Client: The target is a CopY/TcrY family copper transport repressor from Fructobacillus.

Target sequence: MNITDTEQAIMRIIWTKKQATGREIITEAQLSHDWSSSTIKTLIRRLTDKGMITVDKSKSVFTYLPAVSENDATDDQAKRLFESVCDAYKGTLLTELIQSEPLSQSDIVKMQEILANRAKTAPKQVDCHCLHEDMDEACAMHAH

Starting minibinder: GRLPLTPDAERRVLEFIRAAAGGDDNDEAWSRHAKTALSLILASARSPADRRRADRLADRLLRVLASGEVRGRDADAVLRDLESQ

The predicted pose of the binder on its target:
Amino acid sequence: MNITDTEQAIMRIIWTKKQATGREIITEAQLSHDWSSSTIKTLIRRLTDKGMITVDKSKSVFTYLPAVSENDATDDQAKRLFESVCDAYKGTLLTELIQSEPLSQSDIVKMQEILANRAKTAPKQVDCHCLHEDMDEACAMHAH
Amino acid sequence: GRLPLTPDAERRVLEFIRAAAGGDDNDEAWSRHAKTALSLILASARSPADRRRADRLADRLLRVLASGEVRGRDADAVLRDLESQ
């Protein structure tokens, strides 16, 4: 499921609050963004149509709940980002992230286990599958 | 814990509570009150501890008032309940 940056901002409000009424969403969004109420209502409708949120109508005021967890949505976004990255650069990108990002000791142990297993069958080199030959320069610069 | 609100912040928070308790259906007025009150609560934070208190009060105030469950309640009583969180 692909959502826009503005839709993501609305989802973060709902994930943070666990559930929220339309007035709660509009107020929180307007504290951080110069958006009209009608814009925010449109974003809520789009997210509902996309299956990202559901509506609880059991009370006098509608409550919006996330239908997709923040972790699952974040995982999907990361996968979509990597789908756009040249295969030959993915190892470099991951190495840079591992160097710069906060990782717990248990995170590192799990990564070591995964890498040890993957090393058994890893190729010596990952090929770059560039879309057009005129993009080979960028791919060649990232191939290691 | 309690966030020390300025007299102006407290007055605007009470105005927002009164609007919500009165059952005001005017979305523009409600949004104006909400933005004013929450902005003043958040601006009251002078330390990281106050920031956490301001966030909690703002979240609780908005949640309680947006639910519609404060209709007919006394605004001072509502504020005292929220501050006791």

Consultant: Every structure and outcome here is a computational prediction, and none comes from an assay.

Client: What does L62F do, in the binder's third helix?

Consultant: L62 rests against the target's E24, T27 and E28. The substitution is predicted to be severely damaging, and the mutant cannot be placed reliably on the target. A rigid aromatic ring may not fit where leucine does.

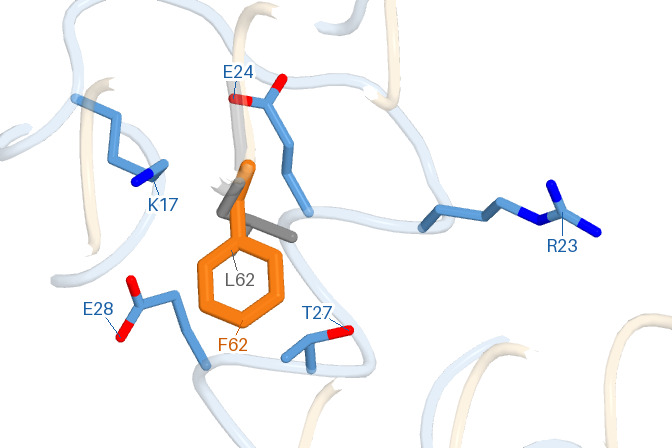
L62F overlaid on the earlier pose, with the old side chain gray, the new one orange and target K17, R23, E24, T27 and E28 blue. Each close-up shows one of several predicted models, with close polar atoms joined by dashes; a bond that most other predictions lack is treated as absent in the text.

Client: And D27N+R63K?

Consultant: D27, in helix 2, forms a salt bridge with target R23. R63, in helix 3, pairs with target E24 and hydrogen bonds to the backbone of K17 and Q19. The pair is computed to be highly unfavorable, leaving no dependable binding mode. Asparagine loses the charge and lysine has less scope for hydrogen bonding, so either could be responsible.

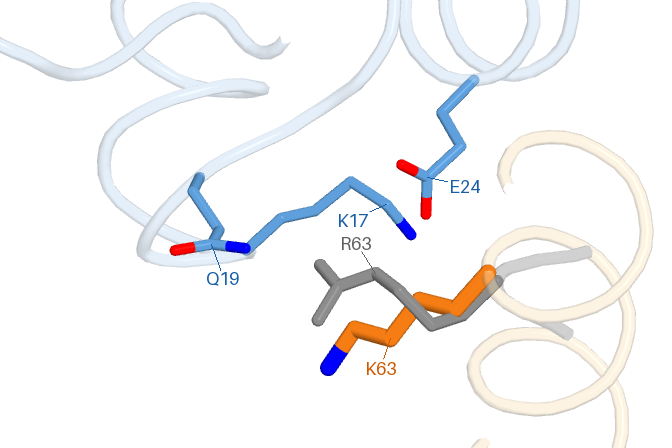
R63K on the earlier pose, beside target K17, Q19 and E24.

Client: What about A66Y in helix 3?

Consultant: A66 sits against target E24. Tyrosine is predicted to diminish binding sharply, and no convincing complex emerges. The helix probably lies too close to the target to accommodate a large ring.

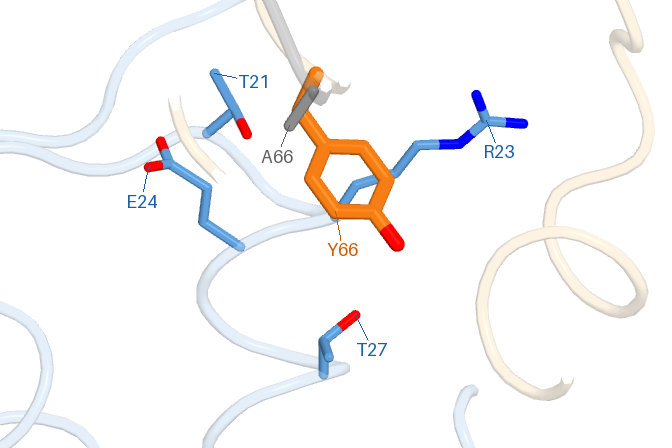
A66Y on the earlier pose, with target T21, R23, E24 and T27.

Client: How does P4R+R80D fare?

Consultant: Neither P4, in a loop, nor R80, in helix 4, touches the target consistently. This mutant is predicted to be strongly deleterious. Its placement becomes uncertain, which the interface contacts do not explain.

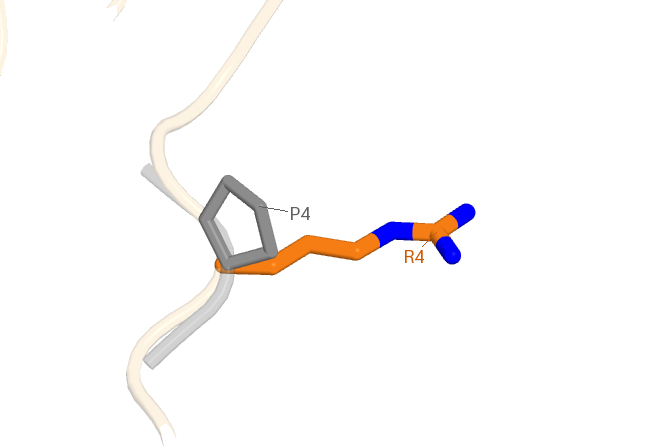
P4R on the earlier pose, with no target residue near enough to show.

Client: What happens with D24L?

Consultant: D24, in the loop before helix 2, only grazes target R23. Leucine is computed to be very unfavorable in the starting design, with no trustworthy docking. So faint a contact offers no clear reason.

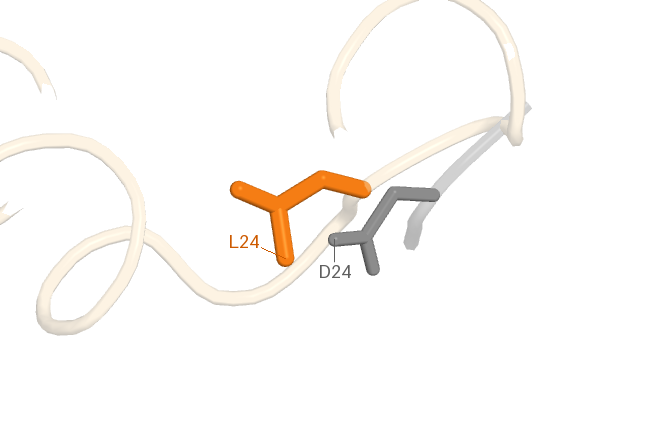
D24L, with no target residue close enough to draw.

Client: And D59Q+A66R, both in helix 3?

Consultant: D59 forms a salt bridge with target K17 but lies near the like-charged E28, while A66 meets target E24. Together the substitutions are predicted to be severely damaging, and the binder finds no settled position. Crowding at 66 would fit the tyrosine result, though removing the salt bridge could also matter.

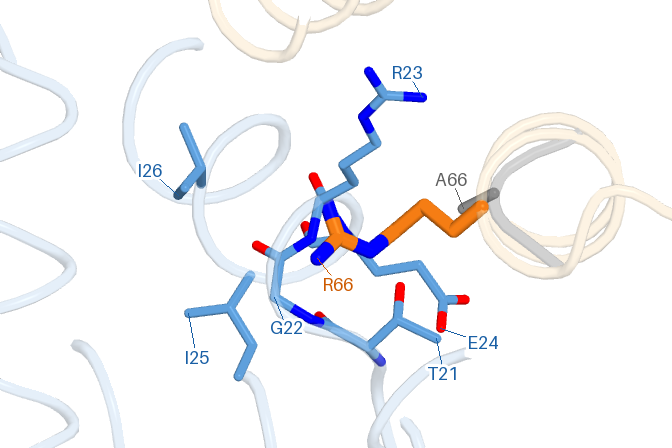
A66R on the earlier pose, among target residues T21 through I26.

Client: What about W30F+L38R in helix 2?

Consultant: W30 lies against target R23, and L38 against target L31. This mutant is predicted to boost binding greatly and becomes the incumbent. F30 keeps the R23 contact, R38 only brushes L31, and the binder shifts. Its D24 and N26 gain backbone hydrogen bonds to target R23, and its D27 settles against target I26. Binder D59 leaves both target K17 and the repulsive E28, and L62 leaves target E24. The new seating plausibly explains the gain, but neither substitution can be credited alone.

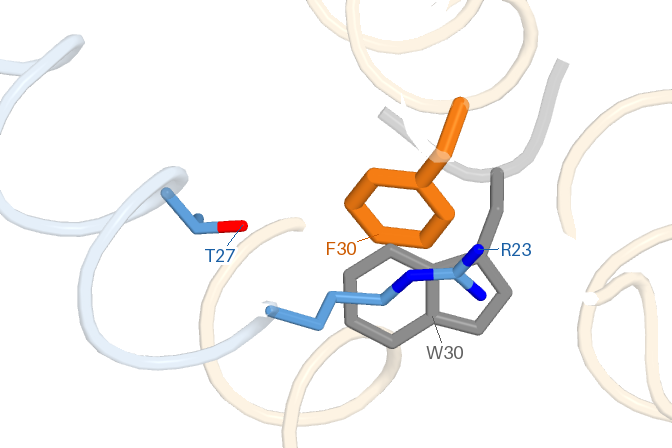
W30F beside target R23 and T27.

Client: From that incumbent, what does F30Y do?

Consultant: F30 leans on target R23. Adding the hydroxyl is predicted to be strongly deleterious. Tyrosine still meets R23, and binder R63 gains contact with target E28 and L31, but binder N26 loses its backbone hydrogen bond. A disturbed loop may contribute, though the contacts hardly explain so large a drop.

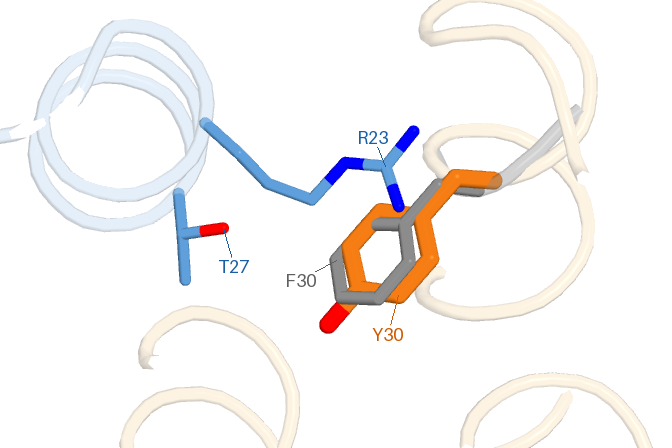
F30Y with target R23 and T27.

Client: And E28L, in the binder's helix 2?

Consultant: That glutamate hydrogen bonds to target S37 and forms a salt bridge with target K41. Replacing it is computed to be unfavorable. Leucine merely skims S37 and can make neither polar interaction, which probably accounts for the cost.

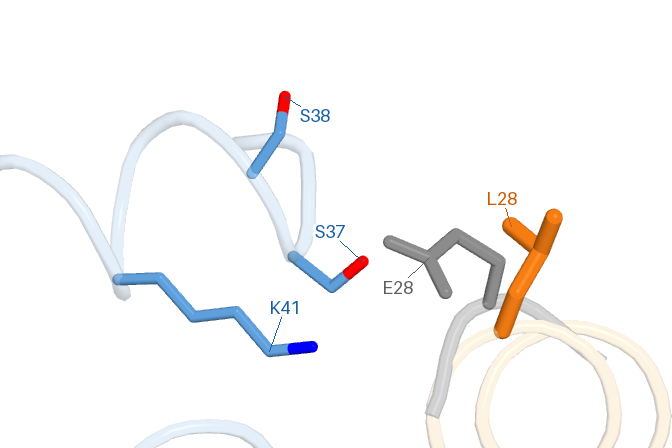
E28L near target S37, S38 and K41.

Client: How about D25P+L62R?

Consultant: Loop residue D25 lightly touches target R23, and L62 now just reaches target T27 and L31. The combination is predicted to diminish binding drastically, with no reliable arrangement of the complex. Proline could distort the loop, or arginine could suit the surface near L31 poorly.

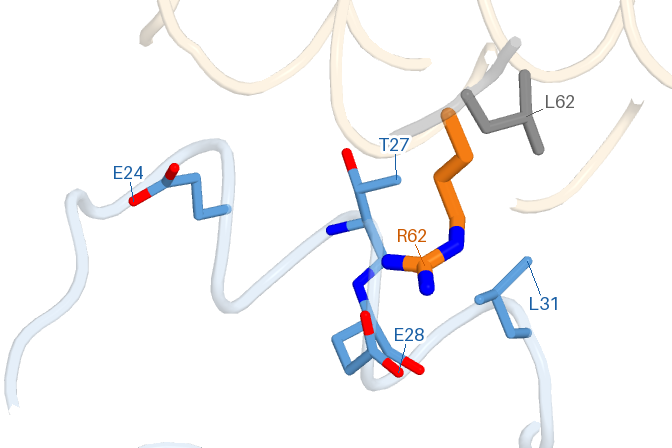
L62R on the earlier pose, facing target E24, T27, E28 and L31.

Client: What does D24L do in this background?

Consultant: D24 now makes a backbone hydrogen bond to target R23. Here leucine is predicted to be beneficial, and it joins W30F+L38R in the incumbent. The bond persists, as a backbone interaction can when the side chain changes, while the neighboring bond to R23 moves from binder N26 to D25. Perhaps leucine favors a loop shape that helps only once the binder has shifted, which would fit its opposite effect in the starting design.

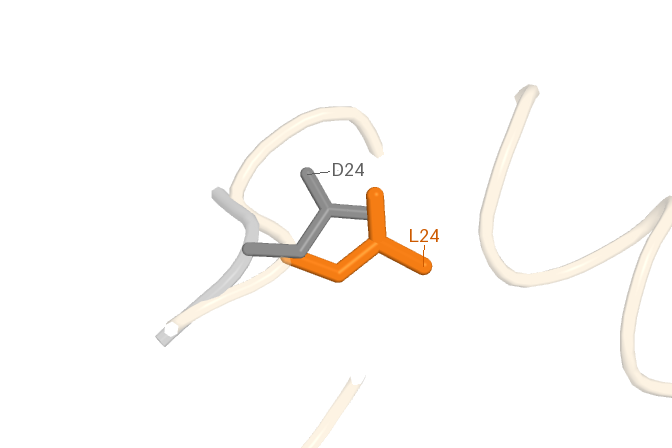
D24L, with no target residue within drawing distance.

Client: And D25Q+F30D?

Consultant: Both positions engage target R23, D25 through its backbone and F30 through its ring. This mutant is computed to be highly unfavorable and has no well-defined placement. Aspartate might seem a natural partner for arginine, but it probably cannot replace a broad aromatic face. D25Q may share the blame.

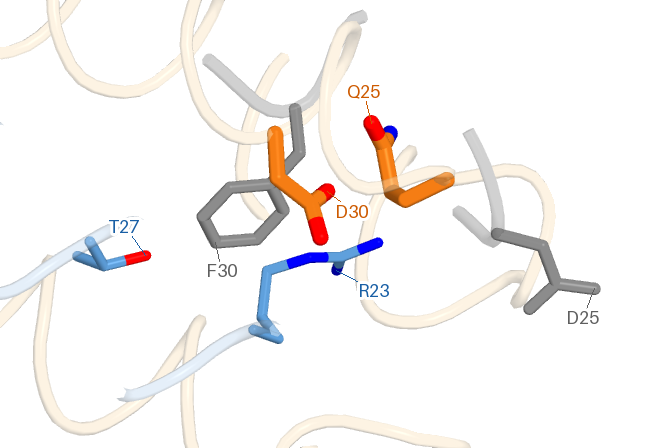
D25Q+F30D on the earlier pose, with target R23 and T27.

Client: What about R38F+D59Y?

Consultant: R38 and D59 each make glancing contact with target L31. The aromatic pair is predicted to be severely damaging, and the mutant docks in no convincing way. Although leucine usually welcomes hydrophobic neighbors, two rings may overfill this edge.

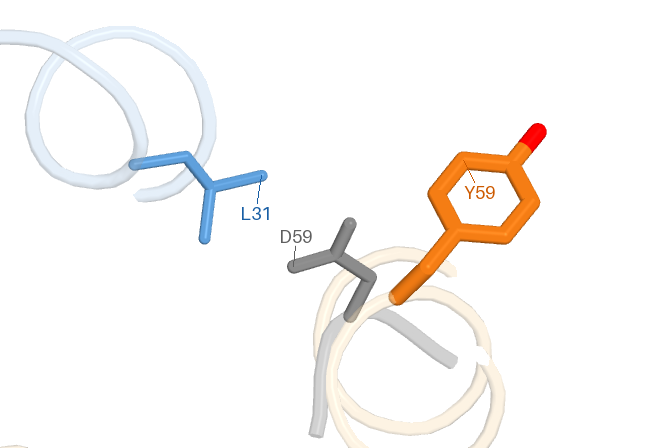
D59Y on the earlier pose, next to target L31.

Client: How does F30Y+S67N compare?

Consultant: F30 covers target R23, while S67, in helix 3, grazes target E24. The pair is predicted to diminish binding greatly. Both new residues keep those contacts, but binder D27 no longer nestles against target K41. The result resembles F30Y alone, though an effect of S67N cannot be excluded.

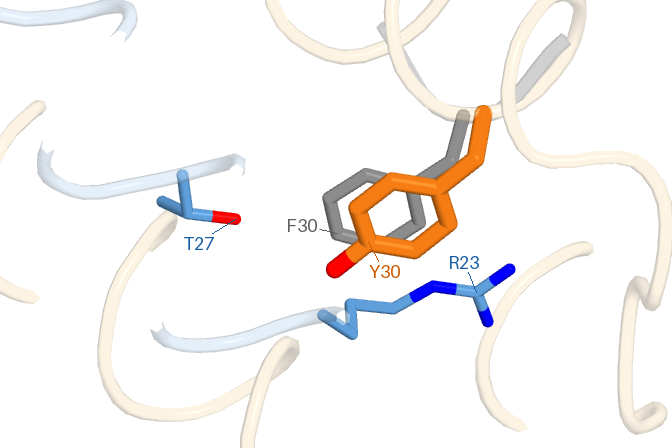
F30Y alongside target R23 and T27.

Client: And F30Y+H33F?

Consultant: F30 again starts against target R23, and H33, further along helix 2, has no persistent target contact. This mutant is predicted to be neutral, so the incumbent stays. Y30 retains R23, F33 still has no steady partner, and binder R63 gains packing with target E28. Given the other tyrosine mutants, F33 may compensate from within the binder, but the contacts do not show how.

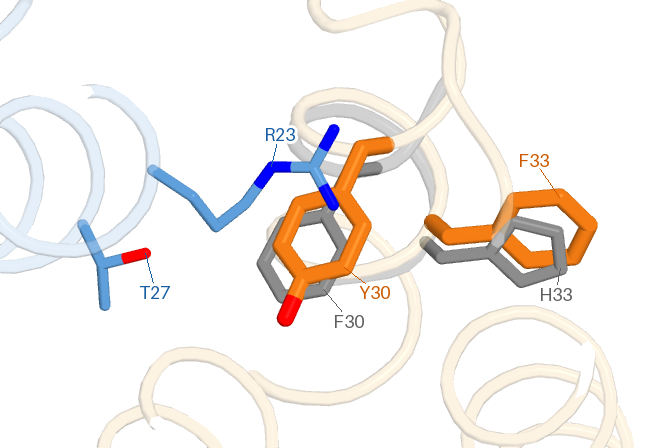
F30Y+H33F with target R23 and T27.

Client: What does N26D+F30W give?

Consultant: Loop residue N26 brushes target R23, where F30 also rests. The change is predicted to be tolerated, about level with the incumbent, and is not carried forward. Tryptophan keeps the R23 contact and adds a hydrogen bond to target T27, while binder D25 loses its backbone bond to R23. Gain and loss may cancel.

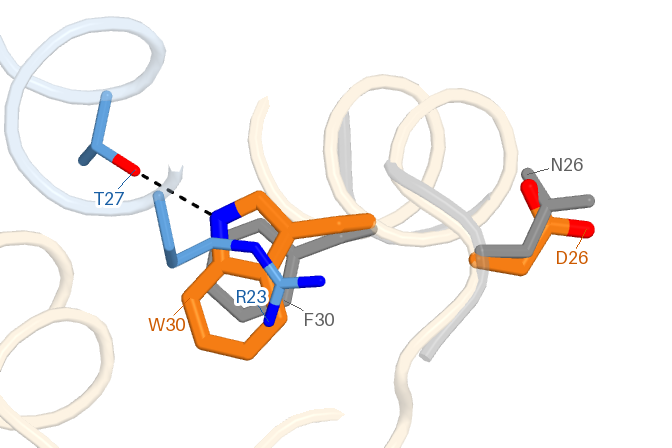
N26D+F30W near target R23 and T27.

Client: What about R63N?

Consultant: In the incumbent, R63 forms a salt bridge with target E28. Asparagine is predicted to be strongly deleterious, leaving the binding mode unresolved. Being short and uncharged, it presumably cannot replace that link from helix 3.

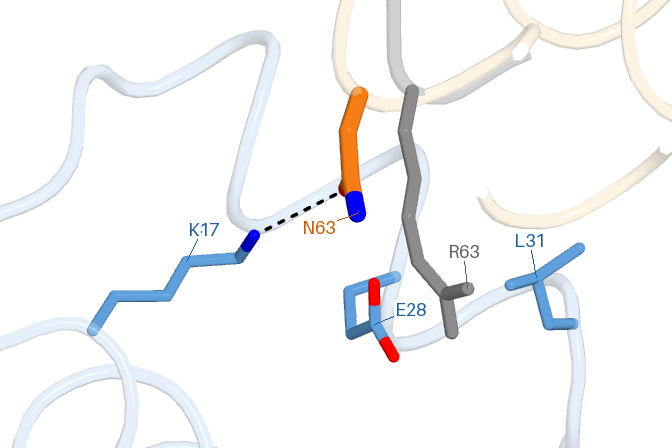
R63N with target K17, E28 and L31.

Client: And F30W+D59T?

Consultant: F30 lies on target R23, and D59 just reaches target L31. This pair is predicted to be advantageous and becomes the incumbent. W30 rests on R23 and hydrogen bonds to target T27, which phenylalanine cannot do. T59 still only skims L31, but binder R38 now presses against it. Since tryptophan gives no net gain alongside N26D, either D59T helps here or N26D masks a benefit there.

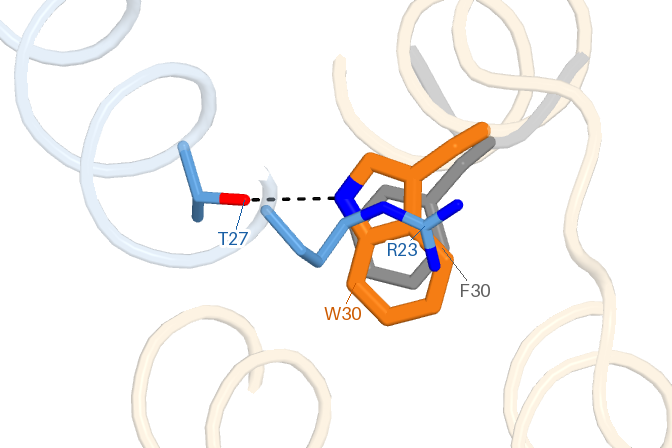
F30W beside target R23 and T27.

Client: How does N26W+D27Y fare?

Consultant: N26 has only a light contact with target R23. D27 forms salt bridges with target R23 and K41 and lies against I26 and K41. The mutant is computed to be very unfavorable. W26 rests on R23 and Y27 on K41, and binder W30 and R38 gain hydrogen bonds to target Q30. However, the D27 salt bridges vanish, W30 moves from target R23 onto T27, and binder L24 and E28 lose their hydrogen bonds. The added contacts probably cannot repay the loss of a carboxylate between two positive charges, though the substitutions are not separated.

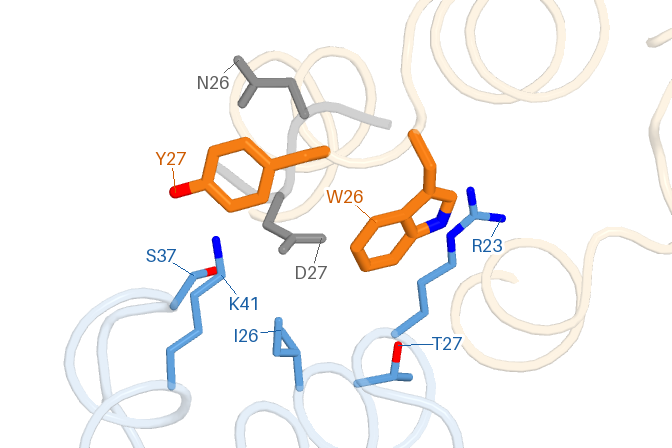
N26W+D27Y among target R23, I26, T27, S37 and K41.

Client: Which design comes out best overall?

Consultant: The one carrying D24L+L38R+D59T, with position 30 back to its original tryptophan. It is predicted to bind far better than the start, with a confidently modelled interface.

Final sequence: GRLPLTPDAERRVLEFIRAAAGGLDNDEAWSRHAKTARSLILASARSPADRRRADRLATRLLRVLASGEVRGRDADAVLRDLESQ

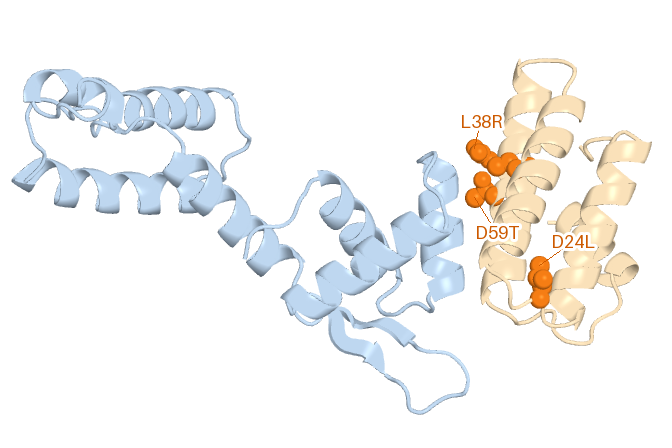
The whole final complex, with the target pale blue, the binder pale orange and side chains that differ from the start as orange spheres.

Client: So what does this target want from a binder?

Consultant: The predictions favor a binder that surrounds target R23, with a backbone hydrogen bond from loop residue L24, an aspartate at 27 that also pairs with target K41, and an aromatic face at 30. Phenylalanine or tryptophan serves there, and tryptophan also bonds to target T27. Helix 2 adds polar partners, binder E28 for target S37 and binder S31 for target Q30, while R38 lies against target L31.

On helix 3, they favor arginine at 63 to pair with target E28, leucine at 62 against target T27, and a small alanine at 66 against target R23, E24 and T27. Threonine suits the edge at 59.

They disfavor bulkier residues at binder positions 62 and 66, removing the charge at 28 or 63, and tyrosine at 30 unless H33F accompanies it. Paired substitutions also caution against losing the acid at 27, putting one at 30, or placing rings at both 38 and 59. Context matters too, since the same loop leucine is predicted to harm one design and help another.